The target is a YdaS family helix-turn-helix protein from Paraburkholderia.

Target sequence: MPKKTTRATDDDVQAGHAELRRAIILCGSRTELARRISVYRPCSAARIQQWQTRHMPVPPEFAPFISAAVSGRVTVDALCPDYGGWTLLREQFEIQDLNRESADA

Starting minibinder: SLLEGLRKLARMVKGAKTRKDAKAAIKEARKLRKALKKVKKGAKTEKDKFLYQFYYYAFIIIMYLLAKKLRKRGDAELEAQAIGVIRKVAADAQ

The two are predicted to dock like this:
């Protein structure tokens, strides 16, 4: 495979971090977000802080759990805008919105 | 195939109306977890790794939707079982 450019754009990284910050606010703290993520996969507040302070994308493998932690108020698409697989996934499995809250109660 | 298995699981979760339906979906999910683990272990190329991640995301999201449905119905026992499968798949991914 030829050497590929794997850098996410600065805009994509910043957008994802902004949405992670929104998830932290919705939970009230990094500690609470970490606790909720940890229902599914071990995650510390320190790990979340590393995502915020390093110039790296929010890890996509945590995106569904971050979204779940806030009941879909933050979407995987917003967390990881550079991952092109979300649309294909919805099409292949006939899922309307991966993190959509039910409009009806 | 794993793709077809996951499509079946998605249909089972979408159409799960009863406790029996949810139990059947969880049983299918446990079977698919084994297949997904094999795909991870055999993933050598970048294409293989992208495919594994795609199936991983699909599995997690489908099972999260089941867990959410079970929570809304107040079925804490089956919700815990669905979450347990998610936890095992997430652990397999590390």
């Amino acid at each position: 495979m030829p050497k590929k450019t794997t850098r996410a754009t600065d805009d994509d990284v910043q957008a994802g971090h902004a949405e992670l910050r929104r998830a932290i606010i919705l939970c009230g703290s990094r500690t609470e977000l970490a606790r909720r993520i940890s229902v599914y996969r071990p995650c510390s507040a320190a790990r979340i802080q590393q995502w915020q302070t390093r110039h790296m994308p929010v890890p996509p493998e945590f995106a569904p759990f971050i979204s779940a932690a806030v009941s879909g108020r933050v979407t995987v698409d917003a967390l990881c805008p550079d991952y092109g697989g979300w649309t294909l996934l919805r099409e292949q499995f006939e899922i309307q919105d991966l993190n959509r809250e039910s409009a009806d109660a | 195939s794993l793709l077809e298995g996951l499509r079946k699981l998605a249909r089972m979760v979408k159409g799960a109306k009863t406790r029996k339906d949810a139990k059947a979906a969880i049983k299918e999910a446990r079977k698919l977890r084994k297949a997904l683990k094999k795909v991870k272990k055999g993933a050598k190329t970048e294409k293989d790794k992208f495919l594994y991640q795609f199936y991983y995301y699909a599995f997690i999201i489908i099972m999260y939707l089941l867990a959410k449905k079970l929570r809304k119905r107040g079925d804490a026992e089956l919700e815990a079982q669905a979450i347990g499968v998610i936890r095992k798949v997430a652990a397999d991914a590390q």

All structures and effects on binding here are computed from a model's assessment of the interface, not measured.

## Round 1: Ala10Tyr

Here's what Ala10Tyr does to this binder: it lowers predicted affinity. The helix 1 alanine only grazes the target's Phe93, whereas tyrosine rests against both Phe93 and Ile95. That added contact doesn't explain the loss, and the starting design remains the incumbent.

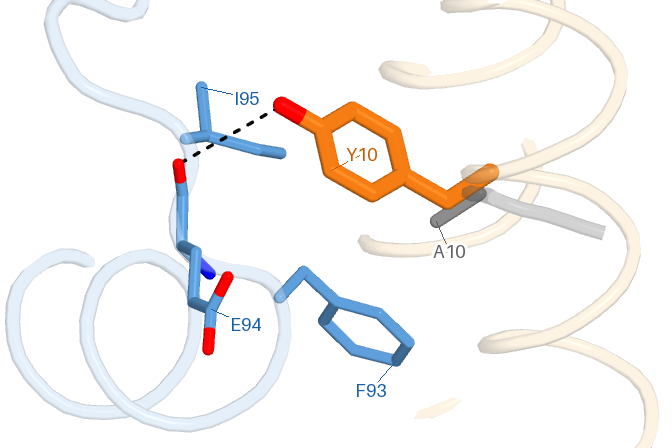
Ala10Tyr, with the old side chain in gray, the new one in orange, and target Phe93, Glu94 and Ile95 in blue. These views use one predicted model apiece and draw its polar contacts as dashes; the description keeps to bonds found in a majority of the models.

## Round 2: Phe54Val and Ile83Leu

Provided Phe54Val and Ile83Leu are present, the binder's hold is expected to loosen sharply. On helix 3, valine keeps the target's Leu88 and Leu89 but loses Phe93. On helix 4, leucine meets target Val39 and Tyr40 as isoleucine does. The missing aromatic contact is the likelier cause, though the edits aren't separated, and both are dropped.

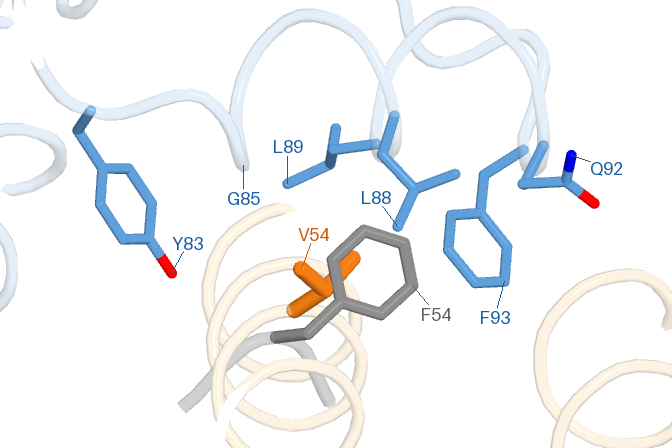
Phe54Val beside target Leu88, Leu89 and Phe93.

## Round 3: Ala10Leu and Ala91Lys

Due to Ala10Leu and Ala91Lys, the modelled interaction is undermined, so neither stays. Leucine reaches the target's Phe93 and Ile95, while position 91 on helix 4 has no lasting contact either way. Binder Lys68 loses its salt bridge to target Glu101, which may contribute.

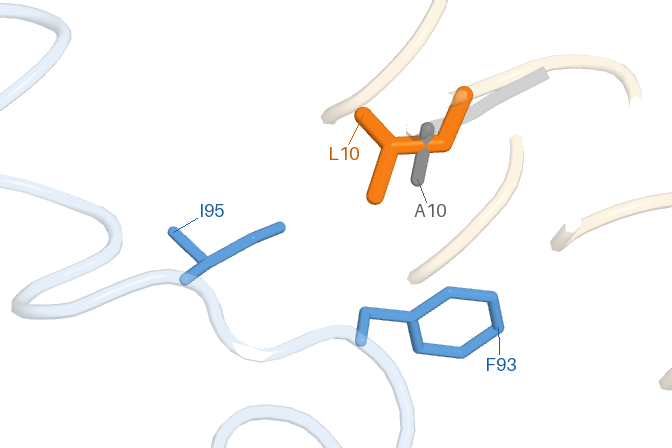
Ala10Leu beside target Phe93 and Ile95.

## Round 4: Ala10Phe and Lys14Ala

The Ala10Phe and Lys14Ala variant is predicted to perform far worse than the incumbent. Phenylalanine lies against target Phe93 and Ile95, while alanine, a turn along helix 1, gives up a faint contact with target Glu94. Binder Ile60 also leaves target Pro64. Bulk at position 10 may shift how the binder sits, but either edit could be responsible.

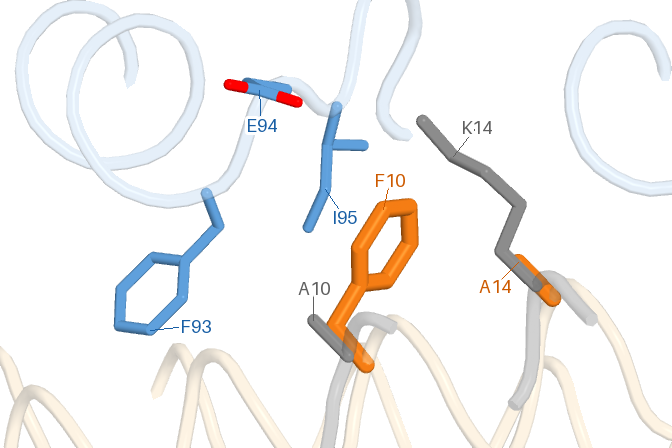
Ala10Phe and Lys14Ala near target Phe93, Glu94 and Ile95.

## Round 5: Phe54Tyr

Phe54Tyr lowers computed affinity and is discarded. The ring still contacts target Leu88, Leu89 and Phe93, and adds a hydrogen bond to the Leu88 backbone. Perhaps that bond doesn't repay the cost of stripping water from a hydroxyl in such a greasy patch.

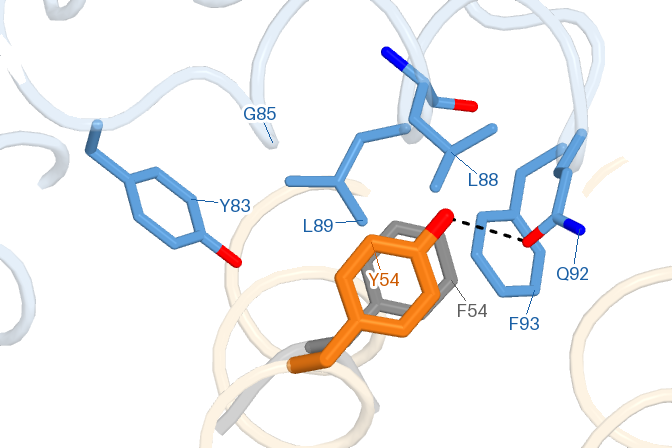
Phe54Tyr among target Leu88, Leu89 and Phe93.

## Round 6: Ala67Ile and Lys68Arg

With Ala67Ile and Lys68Arg in helix 3, the binder's hold is predicted to tighten. Isoleucine brushes target Tyr40, where alanine has no stable contact. Arginine keeps the salt bridge to target Glu101, lies against that residue, and hydrogen-bonds to the target's Arg100 backbone. Its broad guanidinium group suits multiple partners, but the credit belongs to the pair, and this becomes the incumbent.

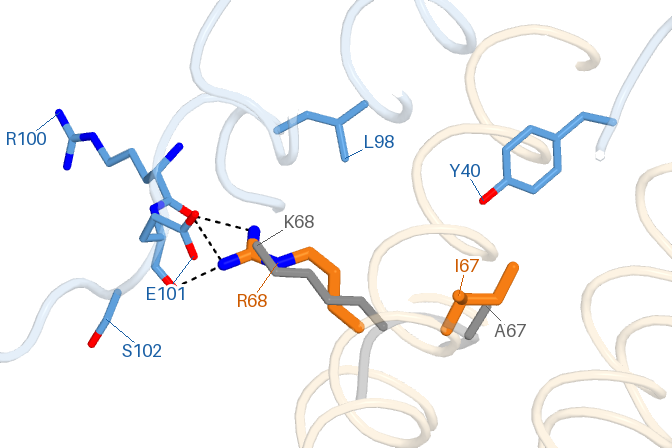
Ala67Ile and Lys68Arg with target Tyr40, Arg100 and Glu101.

## Round 7: Lys14Val

Lys14Val undermines the predicted interaction and is not kept. Lysine skims target Glu94, and valine skims both Glu94 and Ile95. The cost may lie elsewhere, since binder Ile62 loses target Ile95 and binder Arg68 loses its salt bridge.

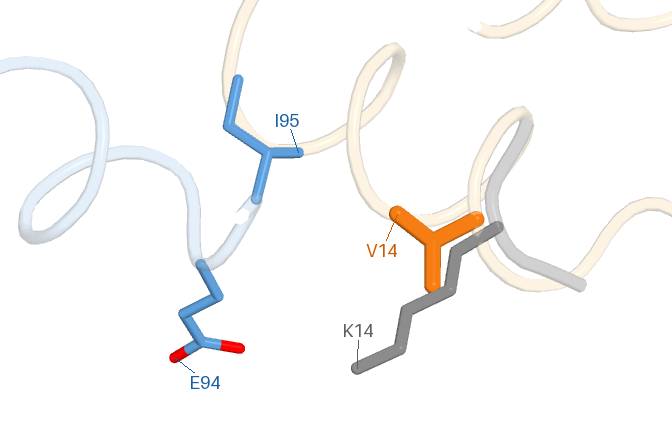
Lys14Val near target Glu94 and Ile95.

## Round 8: Ile60Val

The Ile60Val variant performs on par with the incumbent in the model. Either side chain, midway along helix 3, covers target Pro64 and Phe65, so the extra carbon seems dispensable, although binder Arg68 loses its salt bridge. Isoleucine stays.

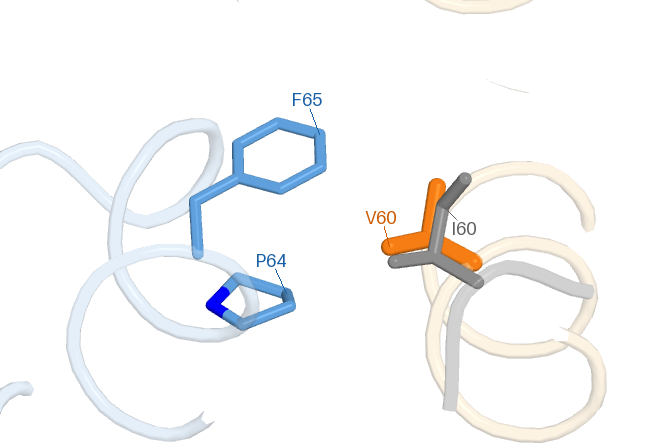
Ile60Val beside target Pro64 and Phe65.

## Round 9: Tyr57Ile

Here's what Tyr57Ile does: it raises predicted affinity, giving a new incumbent. On helix 3, isoleucine touches the same target residues as tyrosine: Pro60, Glu61, Tyr83 and Trp86. A compact hydrophobe may let the binder settle closer. Consistent with that, binder Ala10 now rests on target Phe93, binder Lys14 hydrogen-bonds to that residue's backbone, and binder Gln53 bonds to target Glu61.

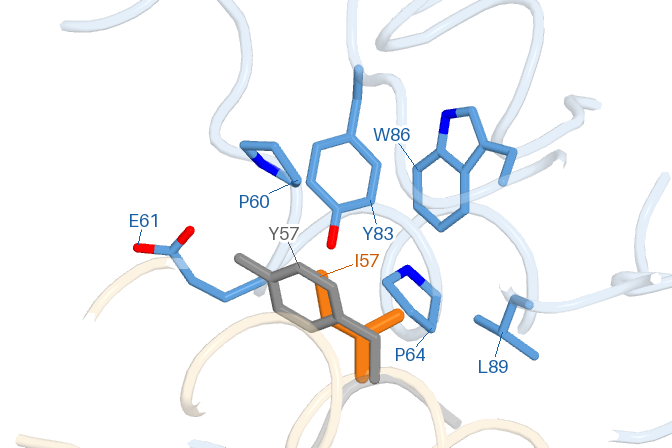
Tyr57Ile among target Pro60, Glu61, Tyr83 and Trp86.

## Round 10: Gln94Arg

Provided Gln94Arg is present, the binder's grip is expected to hold about steady. The C-terminal glutamine only grazes target Arg41, and arginine finds no regular partner. Little seems at stake here, and glutamine stays.

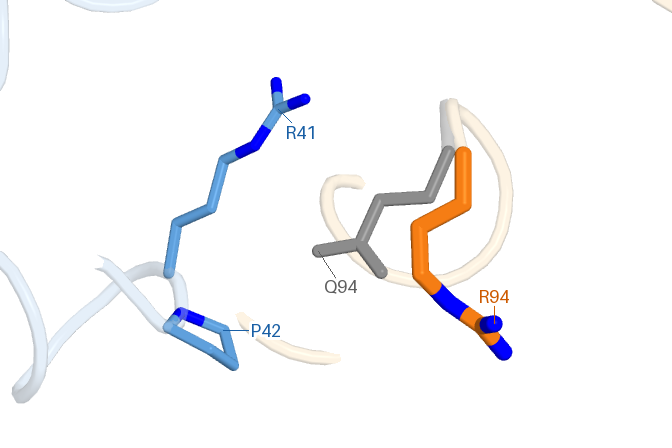
Gln94Arg near target Arg41 and Pro42.

## Round 11: Ala10Tyr and Leu65Arg

With Ala10Tyr and Leu65Arg, the computed interaction is about as strong as before. Position 10 trades target Phe93 for Ile95, while position 65 on helix 3 trades target Ile95 for a hydrogen bond to the Asp97 backbone. Binder Lys14 loses its bonds to the target backbone. Gains and losses may cancel, and the incumbent stands.

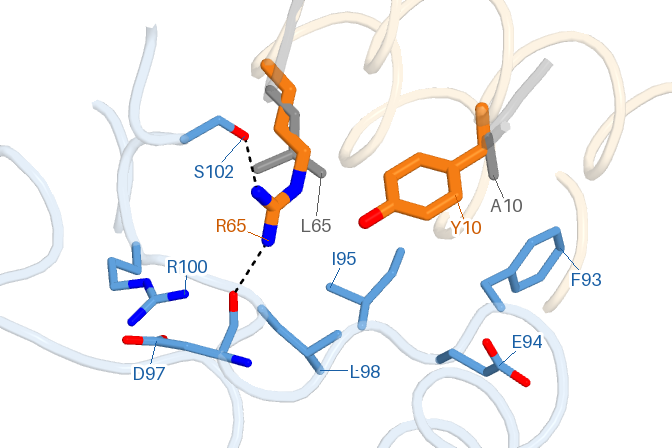
Ala10Tyr and Leu65Arg with target Phe93, Ile95 and Asp97.

## Round 12: Arg7Asn and Ile83Leu

The Arg7Asn and Ile83Leu variant is predicted to roughly match the incumbent, and isn't adopted. On helix 1, asparagine loses arginine's bond to the target's Gln92 backbone but retains the side-chain bond and the Phe93 contact. Leucine again preserves contact with target Val39 and Tyr40, which points further toward Phe54Val as the trouble in round 2.

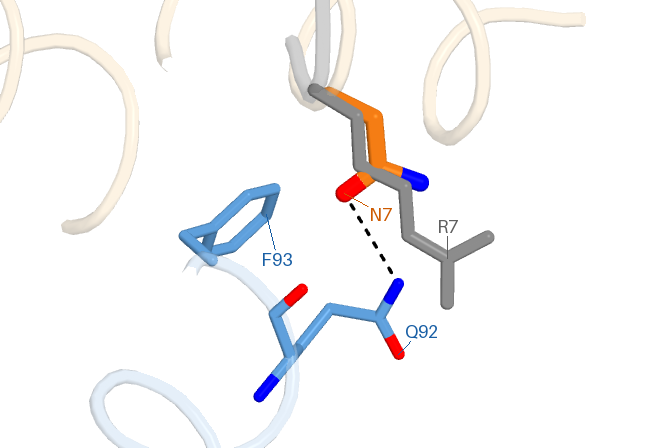
Arg7Asn beside target Gln92 and Phe93.

## Round 13: Lys14Thr and Ile62Phe

Lys14Thr and Ile62Phe leave predicted affinity essentially unchanged. Threonine forfeits lysine's hydrogen bonds to the target backbone at Phe93 and Glu94, while phenylalanine on helix 3 adds target Ile95 to the existing Phe93 contact. Nonpolar contact may offset the lost bonds; neither edit is kept.

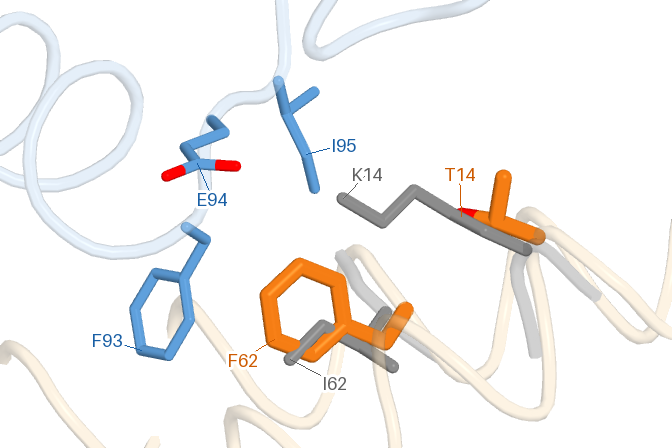
Lys14Thr and Ile62Phe near target Phe93, Glu94 and Ile95.

## Round 14: Ile67Val

With Ile67Val, the modelled hold stays much the same. Both side chains merely brush target Tyr40, so there is probably little to lose by trimming. The incumbent keeps isoleucine.

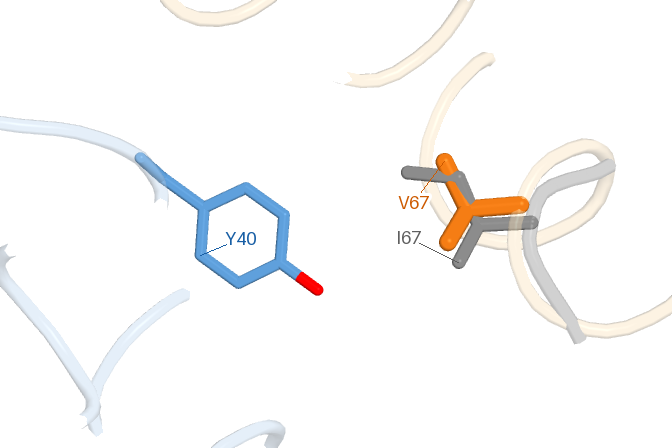
Ile67Val beside target Tyr40.

## Round 15: Tyr56His

Tyr56His leaves the predicted binding largely undisturbed. The helix 3 tyrosine hydrogen-bonds to target Arg41 and leans on Glu61, whereas histidine hardly reaches either. Those contacts appear to count for little, though tyrosine stays.

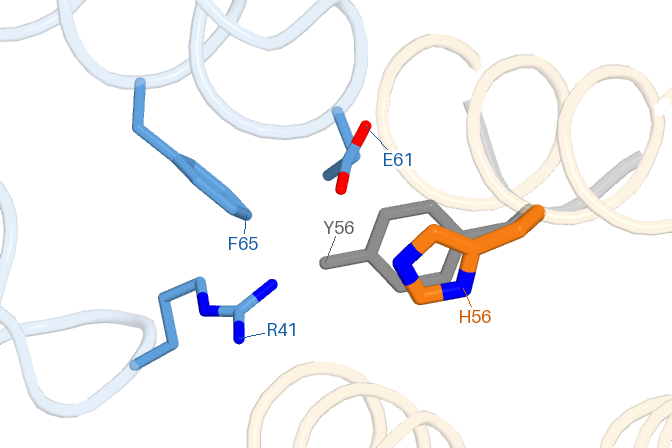
Tyr56His near target Arg41, Glu61 and Phe65.

## Round 16: Ile62Tyr and Tyr64Lys

The Ile62Tyr and Tyr64Lys variant is computed to perform worse than the incumbent. The new tyrosine keeps target Phe93, bonds to its backbone and reaches Ile95. Lysine, also on helix 3, retains target Ala68. A charge beside that nonpolar residue may be costly, as may contacts lost by binder Ala10, Lys14 and Phe54, but neither edit is isolated.

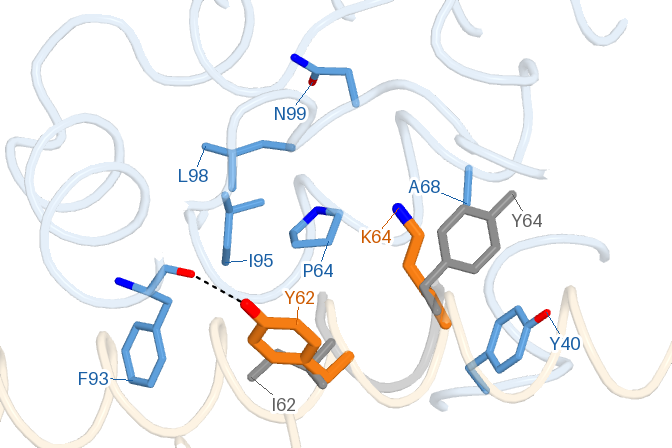
Ile62Tyr and Tyr64Lys with target Ala68, Phe93 and Ile95.

## Round 17: Tyr55Phe and Tyr56Gln

Tyr55Phe and Tyr56Gln keep predicted affinity about level, and aren't carried forward. Position 55 on helix 3 has no persistent target contact with either ring. Glutamine preserves the hydrogen bond to target Arg41 but lets go of Glu61, again suggesting that position 56 is tolerant.

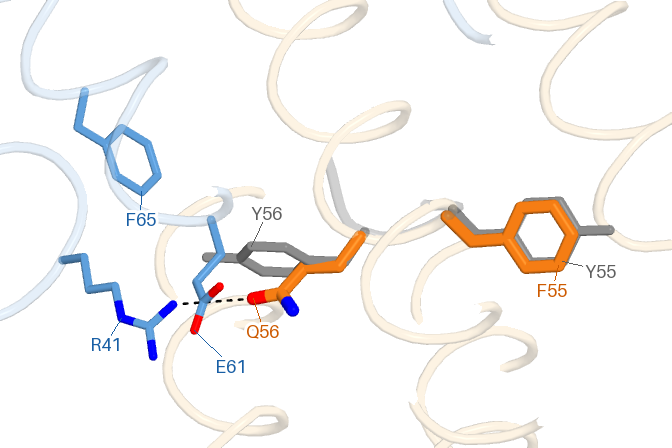
Tyr55Phe and Tyr56Gln with target Arg41, Glu61 and Phe65.

## Round 18: Tyr64Leu and Leu65Arg

Provided Tyr64Leu and Leu65Arg are present, the binder's hold is expected to tighten, and both enter the incumbent. Where tyrosine meets only target Ala68, leucine nestles among Tyr40, Pro64 and Ala68. Arginine maintains contact with target Ile95. Binder Arg68 now lies against target Arg100, though binder Lys14 loses its backbone bonds. Leucine's fit to a nonpolar patch is a plausible cause, but it isn't tested alone.

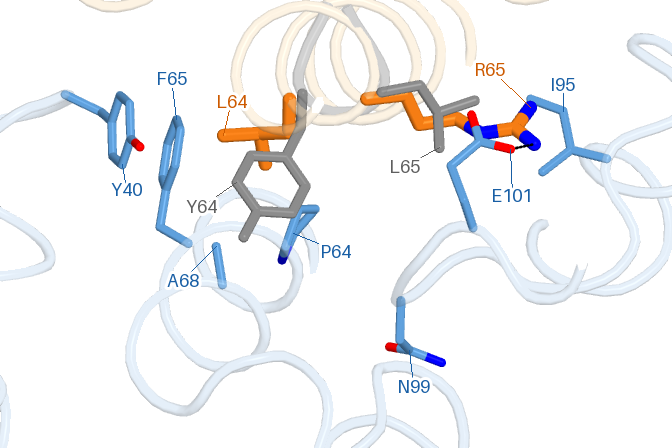
Tyr64Leu and Leu65Arg with target Tyr40, Pro64, Ala68 and Ile95.

## Round 19: Leu64Phe and Arg87Lys

With Leu64Phe and Arg87Lys, the modelled interaction keeps about the same strength. Phenylalanine adds target Phe65 to leucine's contacts. On helix 4, lysine still touches target Tyr40 but lacks arginine's hydrogen bonds to the Ser38 and Val39 backbone. The effects may balance, and neither edit is kept.

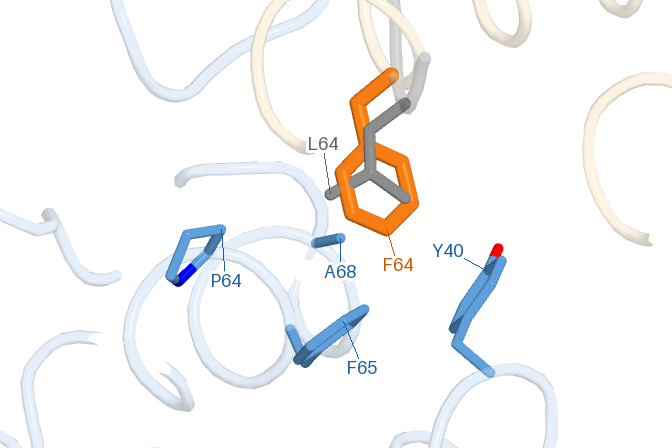
Leu64Phe among target Tyr40, Pro64, Phe65 and Ala68.

## The resulting design

The best design carries Tyr57Ile, Tyr64Leu, Leu65Arg, Ala67Ile and Lys68Arg. It is predicted to bind far better than the start, with a confidently modelled interface.

Final sequence: SLLEGLRKLARMVKGAKTRKDAKAAIKEARKLRKALKKVKKGAKTEKDKFLYQFYYIAFIIIMLRLIRKLRKRGDAELEAQAIGVIRKVAADAQ

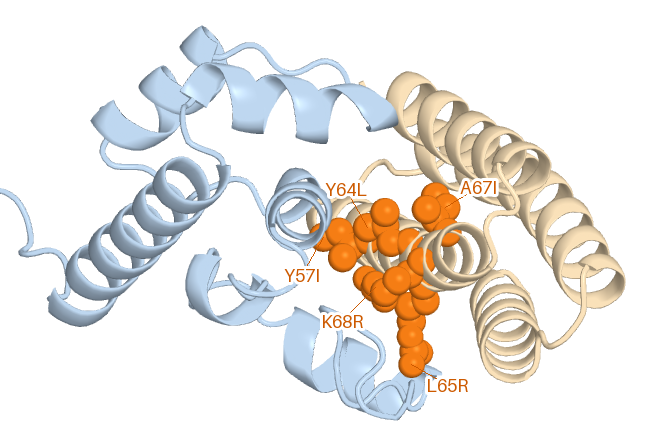
The final complex, with the target in pale blue, the binder in pale orange, and side chains that differ from the start as orange spheres.

## What this target wants

The predictions favor a largely nonpolar face on binder helix 3. That means phenylalanine at 54 against target Leu88, Leu89 and Phe93, isoleucine at 57 against target Pro60, Tyr83 and Trp86, and isoleucine or valine at 60. Leucine, or perhaps phenylalanine, suits 64, by target Tyr40, Pro64 and Ala68. Arginines at 65 and 68 suit the target's C-terminal loop, although each arrives with a partner edit.

On the flanks, binder Leu3, Leu6, Arg7 and Ala10 join Ala58 and Ile62 around target Phe93. Binder Ile83, Ile86 and Arg87 cover target Tyr40, with that arginine also bonding to the nearby backbone. Binder positions 56, 67 and 94 tolerate the replacements tried.

The predictions argue against adding a hydroxyl at 54 and, less directly, against shrinking that residue or putting valine at 14 or lysine at 64. Position 10 is best left small: no variant with a larger residue there improves predicted binding, even when it touches more of the target.